# Side-chain requirements for an antibody Fv against an Aromatoleum helix-turn-helix regulator

The site on this helix-turn-helix transcriptional regulator from Aromatoleum poses a problem of mixed chemistry. Its largely helical surface sets aromatic side chains among amides, arginines and exposed backbone. A binder must cover the nonpolar groups while replacing the hydrogen bonds that their polar neighbours would otherwise make with water.

Target sequence: MDTAMHEAATSKVITLSPQAEAAIVFWSAPMDSMHTAQTVCAVTGMAFNTLTNWRSQGEGPKSVRRGGRAYYRKSDVLAWMQGE

Starting Fv: VH: EVQLVQSGAEVKKPGESLRISCKGSGYTFTFYSLEWVRQMPGKGLEWMGDIYPRSSLTNYSPSFQGHVTISADKSISTAYLQWSSLKASDTAMYYCARIGVSEGFPLAYWGQGTLVTVSS VL: DIVMTQTPLSLPVTPGEPASISCKSSQSLYSEDLEENLLTWYLQKPGQSPQLLIYWASDRASGVPDRFSGSGSGTDFTLKISRVEAEDVGVYYCQNRLGTPLTFGQGTKLEIK

Co-folded model of the target and the binder:
């Protein structure tokens, strides 16, 4: 392997945004895994105000609270998306 | 490339109905919230409301609740803003914009605007 | 409704000099869910649609020059341009992204004097 191949591989490294990384983790994670609102918005493309506004009205994916933050089970997110 | 292409300028009279459009391309339309912003002549930006096309969940600014309707047709990747009865004060530039997920969900992509003129 | 107040409303500046724009919100924009301040800055150049500059109070959007920086938390936010260039002319808006309605500030018109 020569230097040109190494440099080409290095130049092709794509830095993923935290949201893109969260989405990749979500899709590869177990069905019972727990995810943040940031991950849910990244996966669904829903605006954050939509997720929070409708959550307060009992709509959207089910959530649970831990330490003051909302968390979402992958299976509940997917069930909500399919119920569309 | 993500593009939002809006319908052309409109000249209307008070009391008439109108629907303007915003067509999204270069992405999966149903996966991203899309929002409408008004700019009256010489004035600032005003948030009107948004839609998540996959589920049709909508939110409206109280200033526009009941005056406009936001909708989407997923089959043609198009969002709509419509009035059943226009007022002269509806004269403005109207932008559609889509959230940017990698940018932490702000309005990252903007249409070119649709100028609506309502005069008697 | 969260009220967004920008100062100044008009900002004449000499090219090469710094500029600073204040945005104050009537309520904190901090989100526990995202652990970020949901304050966004846009620039609308003359005759153009708005464009994203800064999100989460301080993060530059892709392609935005390093001379733009955002800071602040809670209710007080600042956009700074370290050295104003001619292409920076336009109207700067802050926007609340925490809660509906997603209100804008009044805008700050930056002009070359």
């Amino acid at each position: 392997m020569d230097t040109a191949m190494h440099e080409a591989a290095t130049s092709k490294v794509i830095t993923l945004s935290p949201q893109a990384e969260a989405a990749i983790v979500f899709w590869s994670a177990p069905m019972d895994s727990m995810h943040t609102a940031q991950t849910v918005c990244a996966v669904t493309g829903m605006a954050f105000n939509t997720l929070t506004n409708w959550r307060s009205q009992g709509e959207g994916p089910k959530s649970v609270r831990r330490g003051g933050r909302a968390y979402y089970r992958k299976s509940d997110v997917l069930a909500w998306m399919q119920g569309e | 490339e993500v593009q939002l292409v809006q319908s052309g300028a409109e000249v209307k009279k008070p009391g008439e109905s109108l629907r303007i459009s915003c067509k999204g391309s270069g992405y999966t339309f149903t996966f991203y919230s899309l929002e409408w912003v008004r700019q009256m002549p010489g004035k600032g930006l005003e948030w009107m409301g948004d839609i998540y096309p996959r589920s049709s969940l909508t939110n409206y600014s109280p200033s526009f609740q009941g005056h406009v309707t936001i909708s989407a047709d997923k089959s043609i990747s198009t969002a709509y803003l419509q009035w059943s009865s226009l007022k002269a004060s509806d004269t403005a530039m109207y932008y559609c914009a889509r959230i940017g997920v990698s940018e932490g969900f702000p309005l990252a992509y903007w249409g070119q605007g649709t100028l609506v003129t309502v005069s008697s | 409704d969260i009220v967004m107040t920008q100062t100044p409303l008009s900002l004449p500046v000499t090219p090469g000099e710094p500029a600073s724009i204040s945005c104050k919100s009537s309520q904190s924009l901090y989100s526990e869910d995202l652990e970020e301040n949901l304050l966004t800055w846009y620039l609308q150049k003359p005759g153009q649609s708005p464009q994203l500059l800064i999100y989460w109070a301080s993060d530059r959007a892709s392609g935005v020059p390093d001379r733009f920086s955002g800071s602040g938390s809670g209710t007080d936010f600042t956009l700074k341009i370290s050295r104003v260039e001619a292409e920076d002319v336009g109207v700067y808006y802050c926007q609340n992204r925490l809660g509906t309605p997603l209100t804008f500030g009044q805008g700050t018109k930056l002009e070359i004097k």

All structures and outcomes described here are computed, so they are plausible predictions that no measurement has confirmed. Residues are numbered sequentially along each chain, and those of the antibody are labelled heavy or light.

In the starting model, the heavy chain covers target T44 to A47 and reaches target W54 and W80. The light chain's CDR-L1 loop lies over target F48, R55 and R69, and both chains meet target N49. Each round mutates the current lead, the best design so far, which is initially the starting Fv.

1. Light S31L is predicted to bind far more weakly than the starting Fv. The serine rests against target F48, whereas the leucine variant cannot be placed reliably on the target. There may be room for only a small residue beside this ring, although no dependable structure is available to show a clash. The serine stays.

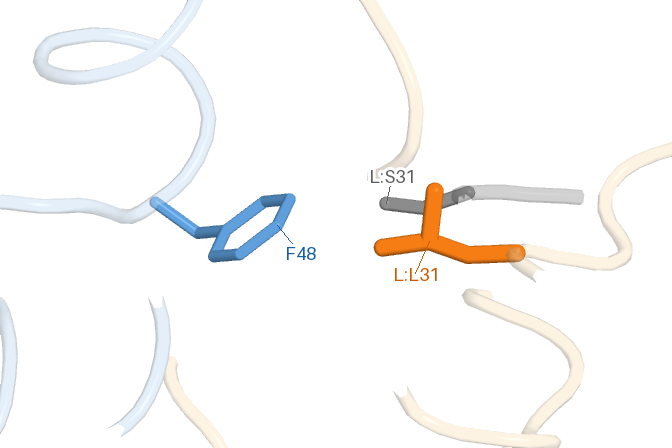
Light S31L beside target F48, with the old side chain in gray, the new one in orange and the target in blue. Only one of the repeated predictions is pictured each time, with dashes for its possible hydrogen bonds; the text goes by what most predictions agree on, which may be fewer bonds.

2. Heavy L57F is expected to hurt binding and is not retained. Like the leucine, the phenylalanine lies against target T50 and W54, and it also reaches target Q57. However, heavy S55 shifts from target W80 to W54, and heavy N59 loses its hydrogen bonds to target T50 and W54. The larger ring seems to gain packing at the expense of more valuable polar contacts.

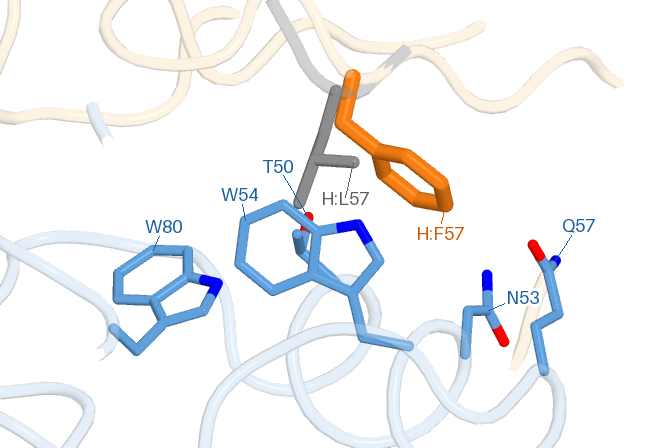
Heavy L57F with target T50, N53, W54, Q57 and W80.

3. For heavy D50Y + heavy Y52F + light L38F, the predicted effect is strongly negative. In the current lead, heavy D50 hydrogen-bonds to target N49, heavy Y52 to the backbone of target T44, and light L38 contacts target F48. The variant has no well-defined binding mode and is discarded. Loss of the original polar groups or crowding by the new rings could be responsible, but the mutations cannot be judged separately.

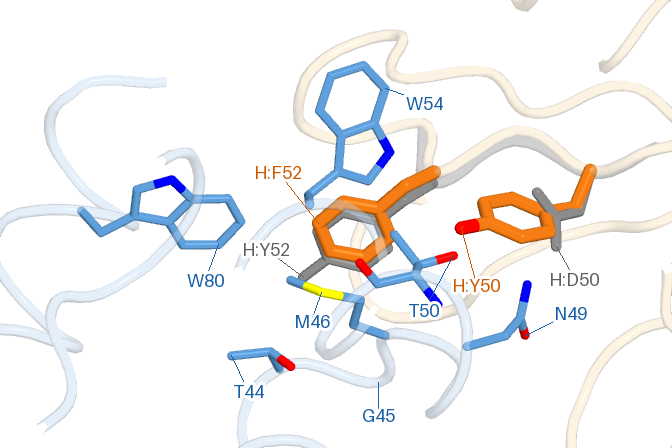
Heavy Y52F and D50Y, laid onto the earlier design's pose, with target T44, G45, M46, N49 and W80.

4. Heavy T58Y is predicted to bind more tightly and becomes the current lead. The threonine only grazes target W54, whereas the tyrosine forms a hydrogen bond to it through its own backbone. Elsewhere, light E32 gains contact with target G68. Since the new bond does not use the phenol group, the mutation probably acts by adjusting how CDR-H2 sits.

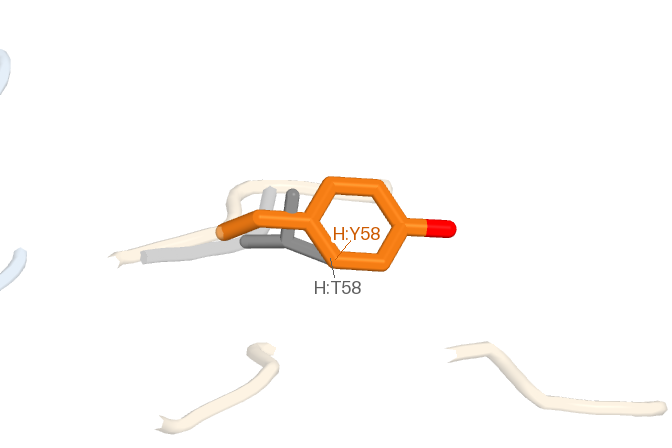
Heavy T58Y, with no target residue close enough to be drawn.

5. With heavy Y52S + light E32W + light E35W, predicted affinity is much lower, and the current lead stands. The mutations remove the heavy-chain ring that lies across target T44, G45, M46 and W80, along with the salt bridge from light E35 to target R69. They also put bulky indoles into an acidic loop. Any of these changes might explain why the model finds no convincing complex.

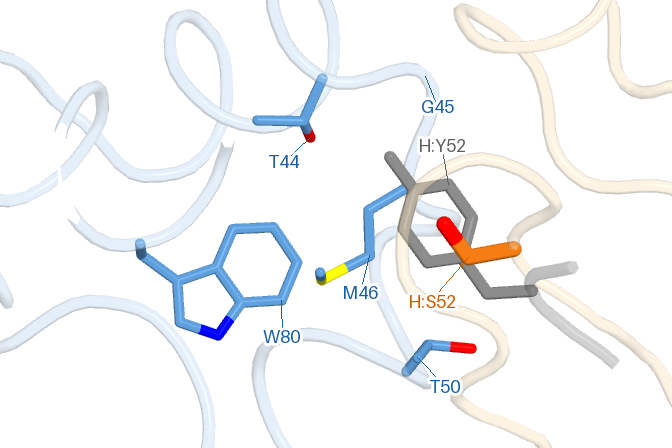
Heavy Y52S with target T44, G45, M46, T50 and W80.

6. Light D33S is predicted to be strongly deleterious. The aspartate forms a salt bridge with target R55, hydrogen-bonds to the backbone of target A70, and uses its own backbone to bond to target R69, all while resting against target A37 and F48. Serine preserves only the contact with target F48. A short, neutral side chain apparently cannot hold this network together, and the aspartate is kept.

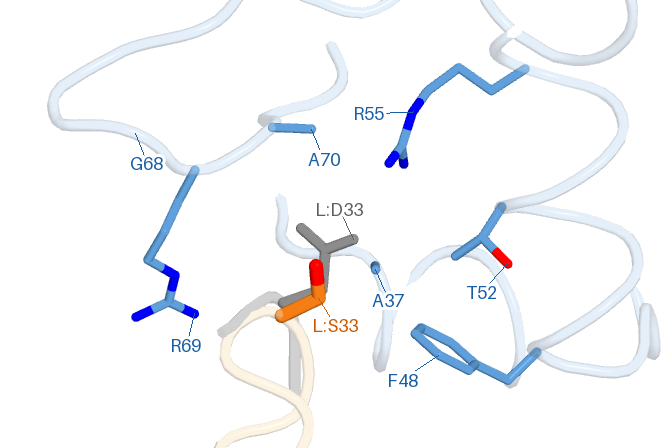
Light D33S with target A37, F48, R55, R69 and A70.

7. Light L38V is expected to help binding and is carried forward. The leucine touches target F48, but the shorter valine makes no persistent contact with the target, and heavy R54 also loses contact with target E84. These changes do not explain the gain. One possibility is that a smaller residue lets CDR-L1 settle with less strain.

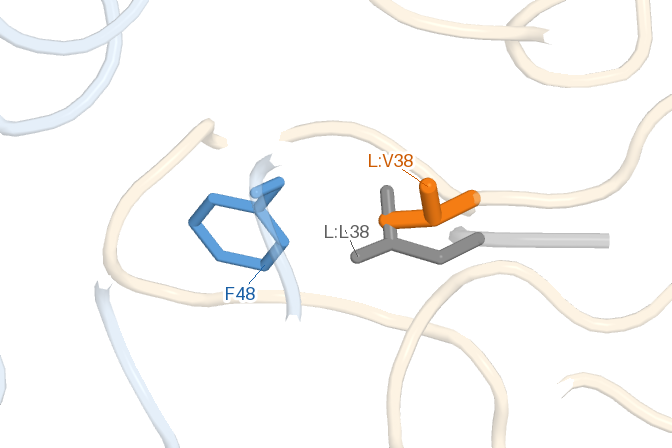
Light L38V and target F48.

8. The predicted effect of light L102R is large and negative. The leucine, in CDR-L3, sits against target N49, the residue that heavy D50 also engages. With arginine, the antibody has no trustworthy position on the target. A long, charged side chain is probably hard to bury where the heavy and light chains meet, and the leucine remains.

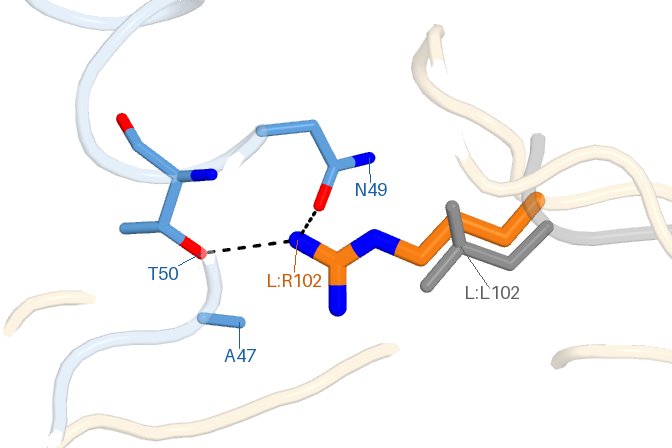
Light L102R with target A47, N49 and T50.

9. Heavy Y32D + light D33W + light W56T is predicted to bind much more weakly and is set aside. In the current lead, heavy Y32 contacts target T3, light D33 pairs with target R55, and light W56 brushes target Q19 and Q38. The variant's contacts cannot be assigned with confidence. Round 6 suggests that losing the light-chain aspartate could be enough, though the other mutations may contribute.

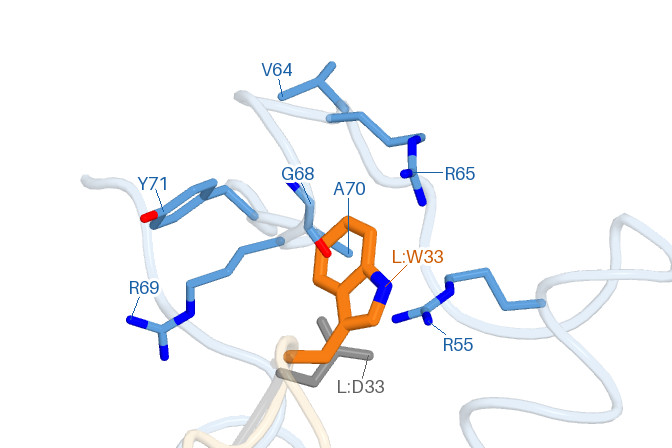
Light D33W, laid onto the earlier design's pose, with target R55, G68, R69, A70 and Y71.

10. Heavy F31R is predicted to be roughly neutral, leaving the current lead unchanged. The phenylalanine makes only glancing contact with target M1, T3, T44 and G45, and the arginine is similarly loose against target T44 and G45. Tolerance of so different a side chain suggests an exposed position at the rim of the interface.

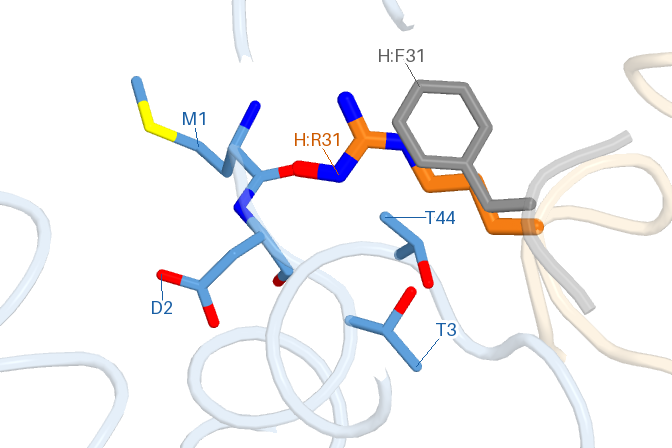
Heavy F31R with target M1, D2, T3 and T44.

11. For heavy F31R + heavy Y32T + light E35Q, predicted affinity is higher, and all three mutations enter the current lead. Heavy R31 remains peripheral, while heavy T32 gives up the tyrosine's packing and hydrogen bond with target T3 and merely skims target G45. Light Q35 stays against target R69, exchanging the salt bridge for a hydrogen bond. A neutral amide may cost less to desolvate there, or the smaller threonine may relax CDR-H1. Heavy F31R alone makes little difference in round 10, but the gain cannot be assigned to either of its companions individually.

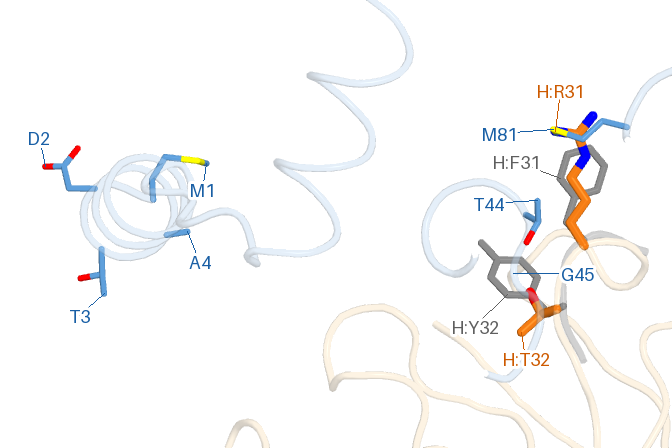
Heavy F31R and Y32T with target T3, T44, G45 and M81.

12. Heavy D50E is expected to hurt binding severely and is rejected. The glutamate keeps the hydrogen bond to target N49 and adds another to target T50. Meanwhile, heavy N59 loses its bonds to target T50 and W54, and heavy Y58 loses its backbone bond to target W54. The charge is unchanged, so the extra methylene probably displaces the neighbouring part of CDR-H2, echoing the losses in round 2.

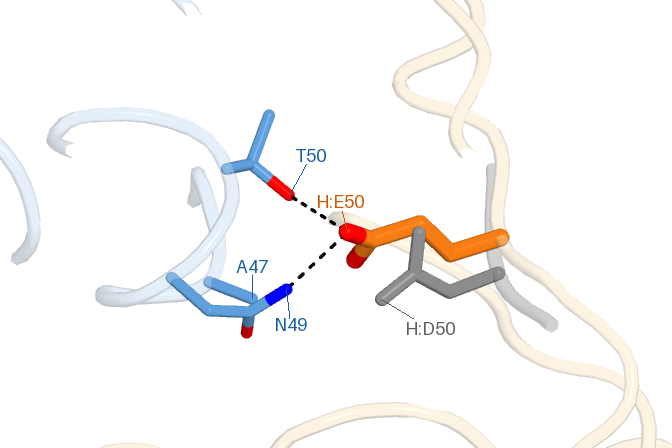
Heavy D50E with target A47, N49 and T50.

13. Light L98W has a much lower predicted affinity than the current lead and goes no further. The leucine lies just within reach of target F48, N49 and T52. A larger residue might seem able to fill that gap, yet the tryptophan variant yields no reliable complex. The space may be too narrow for a rigid indole.

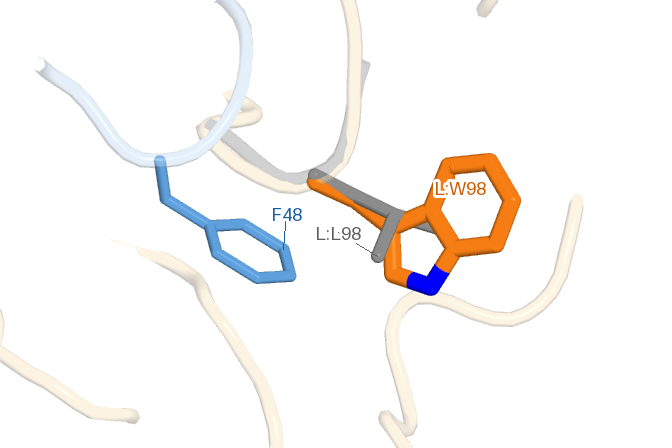
Light L98W, laid onto the earlier design's pose, with target F48.

14. Light L34F is predicted to be deleterious, so the leucine is retained. The leucine contacts target Q38 and F48; the phenylalanine adds target A37, C41, L51 and T52, and its backbone bonds to target Q38. The heavy chain also gains contacts with target T3 and E7. In exchange, packing is lost between heavy S33 and target A47, heavy F105 and target Q38, and light S31 and target F48. The ring may act as a wedge, improving its own fit while unseating its neighbours.

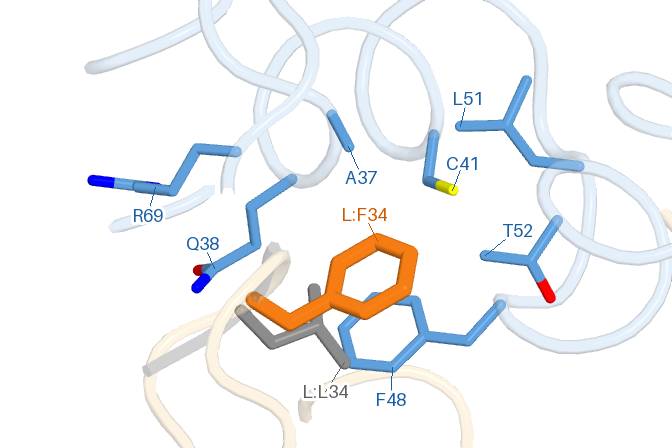
Light L34F with target A37, Q38, C41, F48, L51 and T52.

15. With light D33E, the Fv is predicted to bind far more weakly, and the mutation is dropped. Glutamate preserves the salt bridge to target R55 and the packing against target A37 and F48. It loses the hydrogen bonds to target R69 and A70, however, and light Q35 also loses its bond to target R69. Together with round 6, this suggests that the position needs both the charge and the short reach of aspartate.

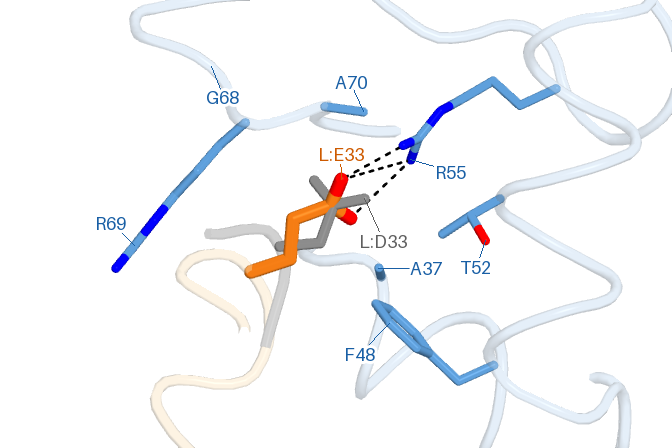
Light D33E with target A37, F48, R55, R69 and A70.

16. Heavy T32Y + heavy R54L + heavy F105Y has a strongly negative predicted effect and is not adopted. The restored heavy Y32 only brushes target G45, as the threonine does. Heavy L54 still touches target E84 but lacks the arginine's packing and hydrogen bond with target M81. Heavy Y105 keeps the ring's contacts and adds hydrogen bonds to the backbone of target Q38 and A42. Losing the hold on target M81 or burying a new hydroxyl may be costly, but this round does not separate the causes.

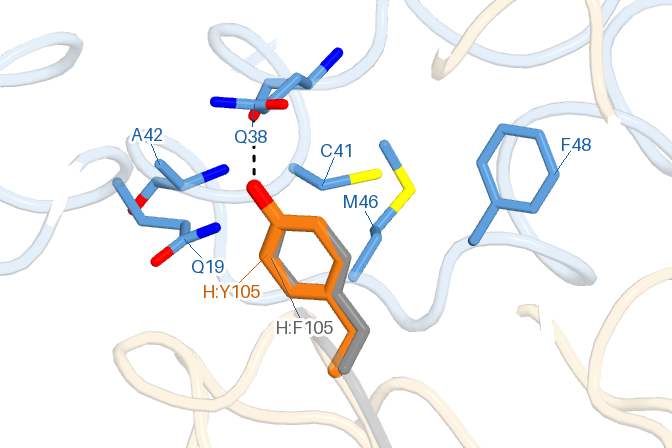
Heavy F105Y with target Q19, Q38, C41, A42, M46 and F48.

The best design overall is the lead from round 11, which carries heavy F31R + Y32T + T58Y and light E35Q + L38V. It is predicted to bind far more tightly than the starting Fv, and its interface is modelled with confidence.

Final Fv: VH: EVQLVQSGAEVKKPGESLRISCKGSGYTFTRTSLEWVRQMPGKGLEWMGDIYPRSSLYNYSPSFQGHVTISADKSISTAYLQWSSLKASDTAMYYCARIGVSEGFPLAYWGQGTLVTVSS VL: DIVMTQTPLSLPVTPGEPASISCKSSQSLYSEDLQENVLTWYLQKPGQSPQLLIYWASDRASGVPDRFSGSGSGTDFTLKISRVEAEDVGVYYCQNRLGTPLTFGQGTKLEIK

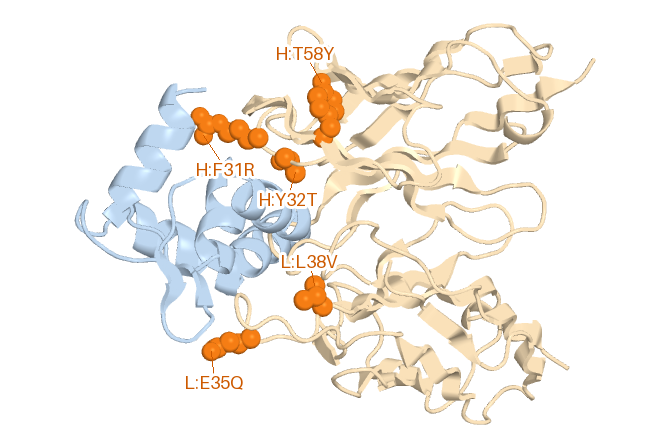
The whole final complex, with the target in pale blue, the binder in pale orange and the side chains that differ from the start as orange spheres.

On the light chain, the predictions favor aspartate at position 33, where it links target R55, R69 and A70. Around target F48 they favor modest side chains: serine at light 31, leucine at light 34 and 98, and valine at light 38. Leucine suits light 102 beside target N49, and a neutral glutamine at light 35 is an acceptable partner for target R69.

On the heavy chain, they favor aspartate at position 50 facing target N49, with leucine at 57 and tyrosine at 58, an arrangement that preserves the hydrogen bonds from heavy N59 to target T50, N53 and W54. Heavy S33, Y52, R54 and F105 also carry the modelled interface, although none is tested alone. Heavy 31 and 32 lie at the rim and appear more tolerant.

The predictions disfavor extra bulk around target F48, arginine at light 102, and lengthening either anchoring aspartate to glutamate. Against this target, a side chain that gains contacts by disrupting the existing hydrogen bonds or packing is expected to bind less well than one that leaves them intact.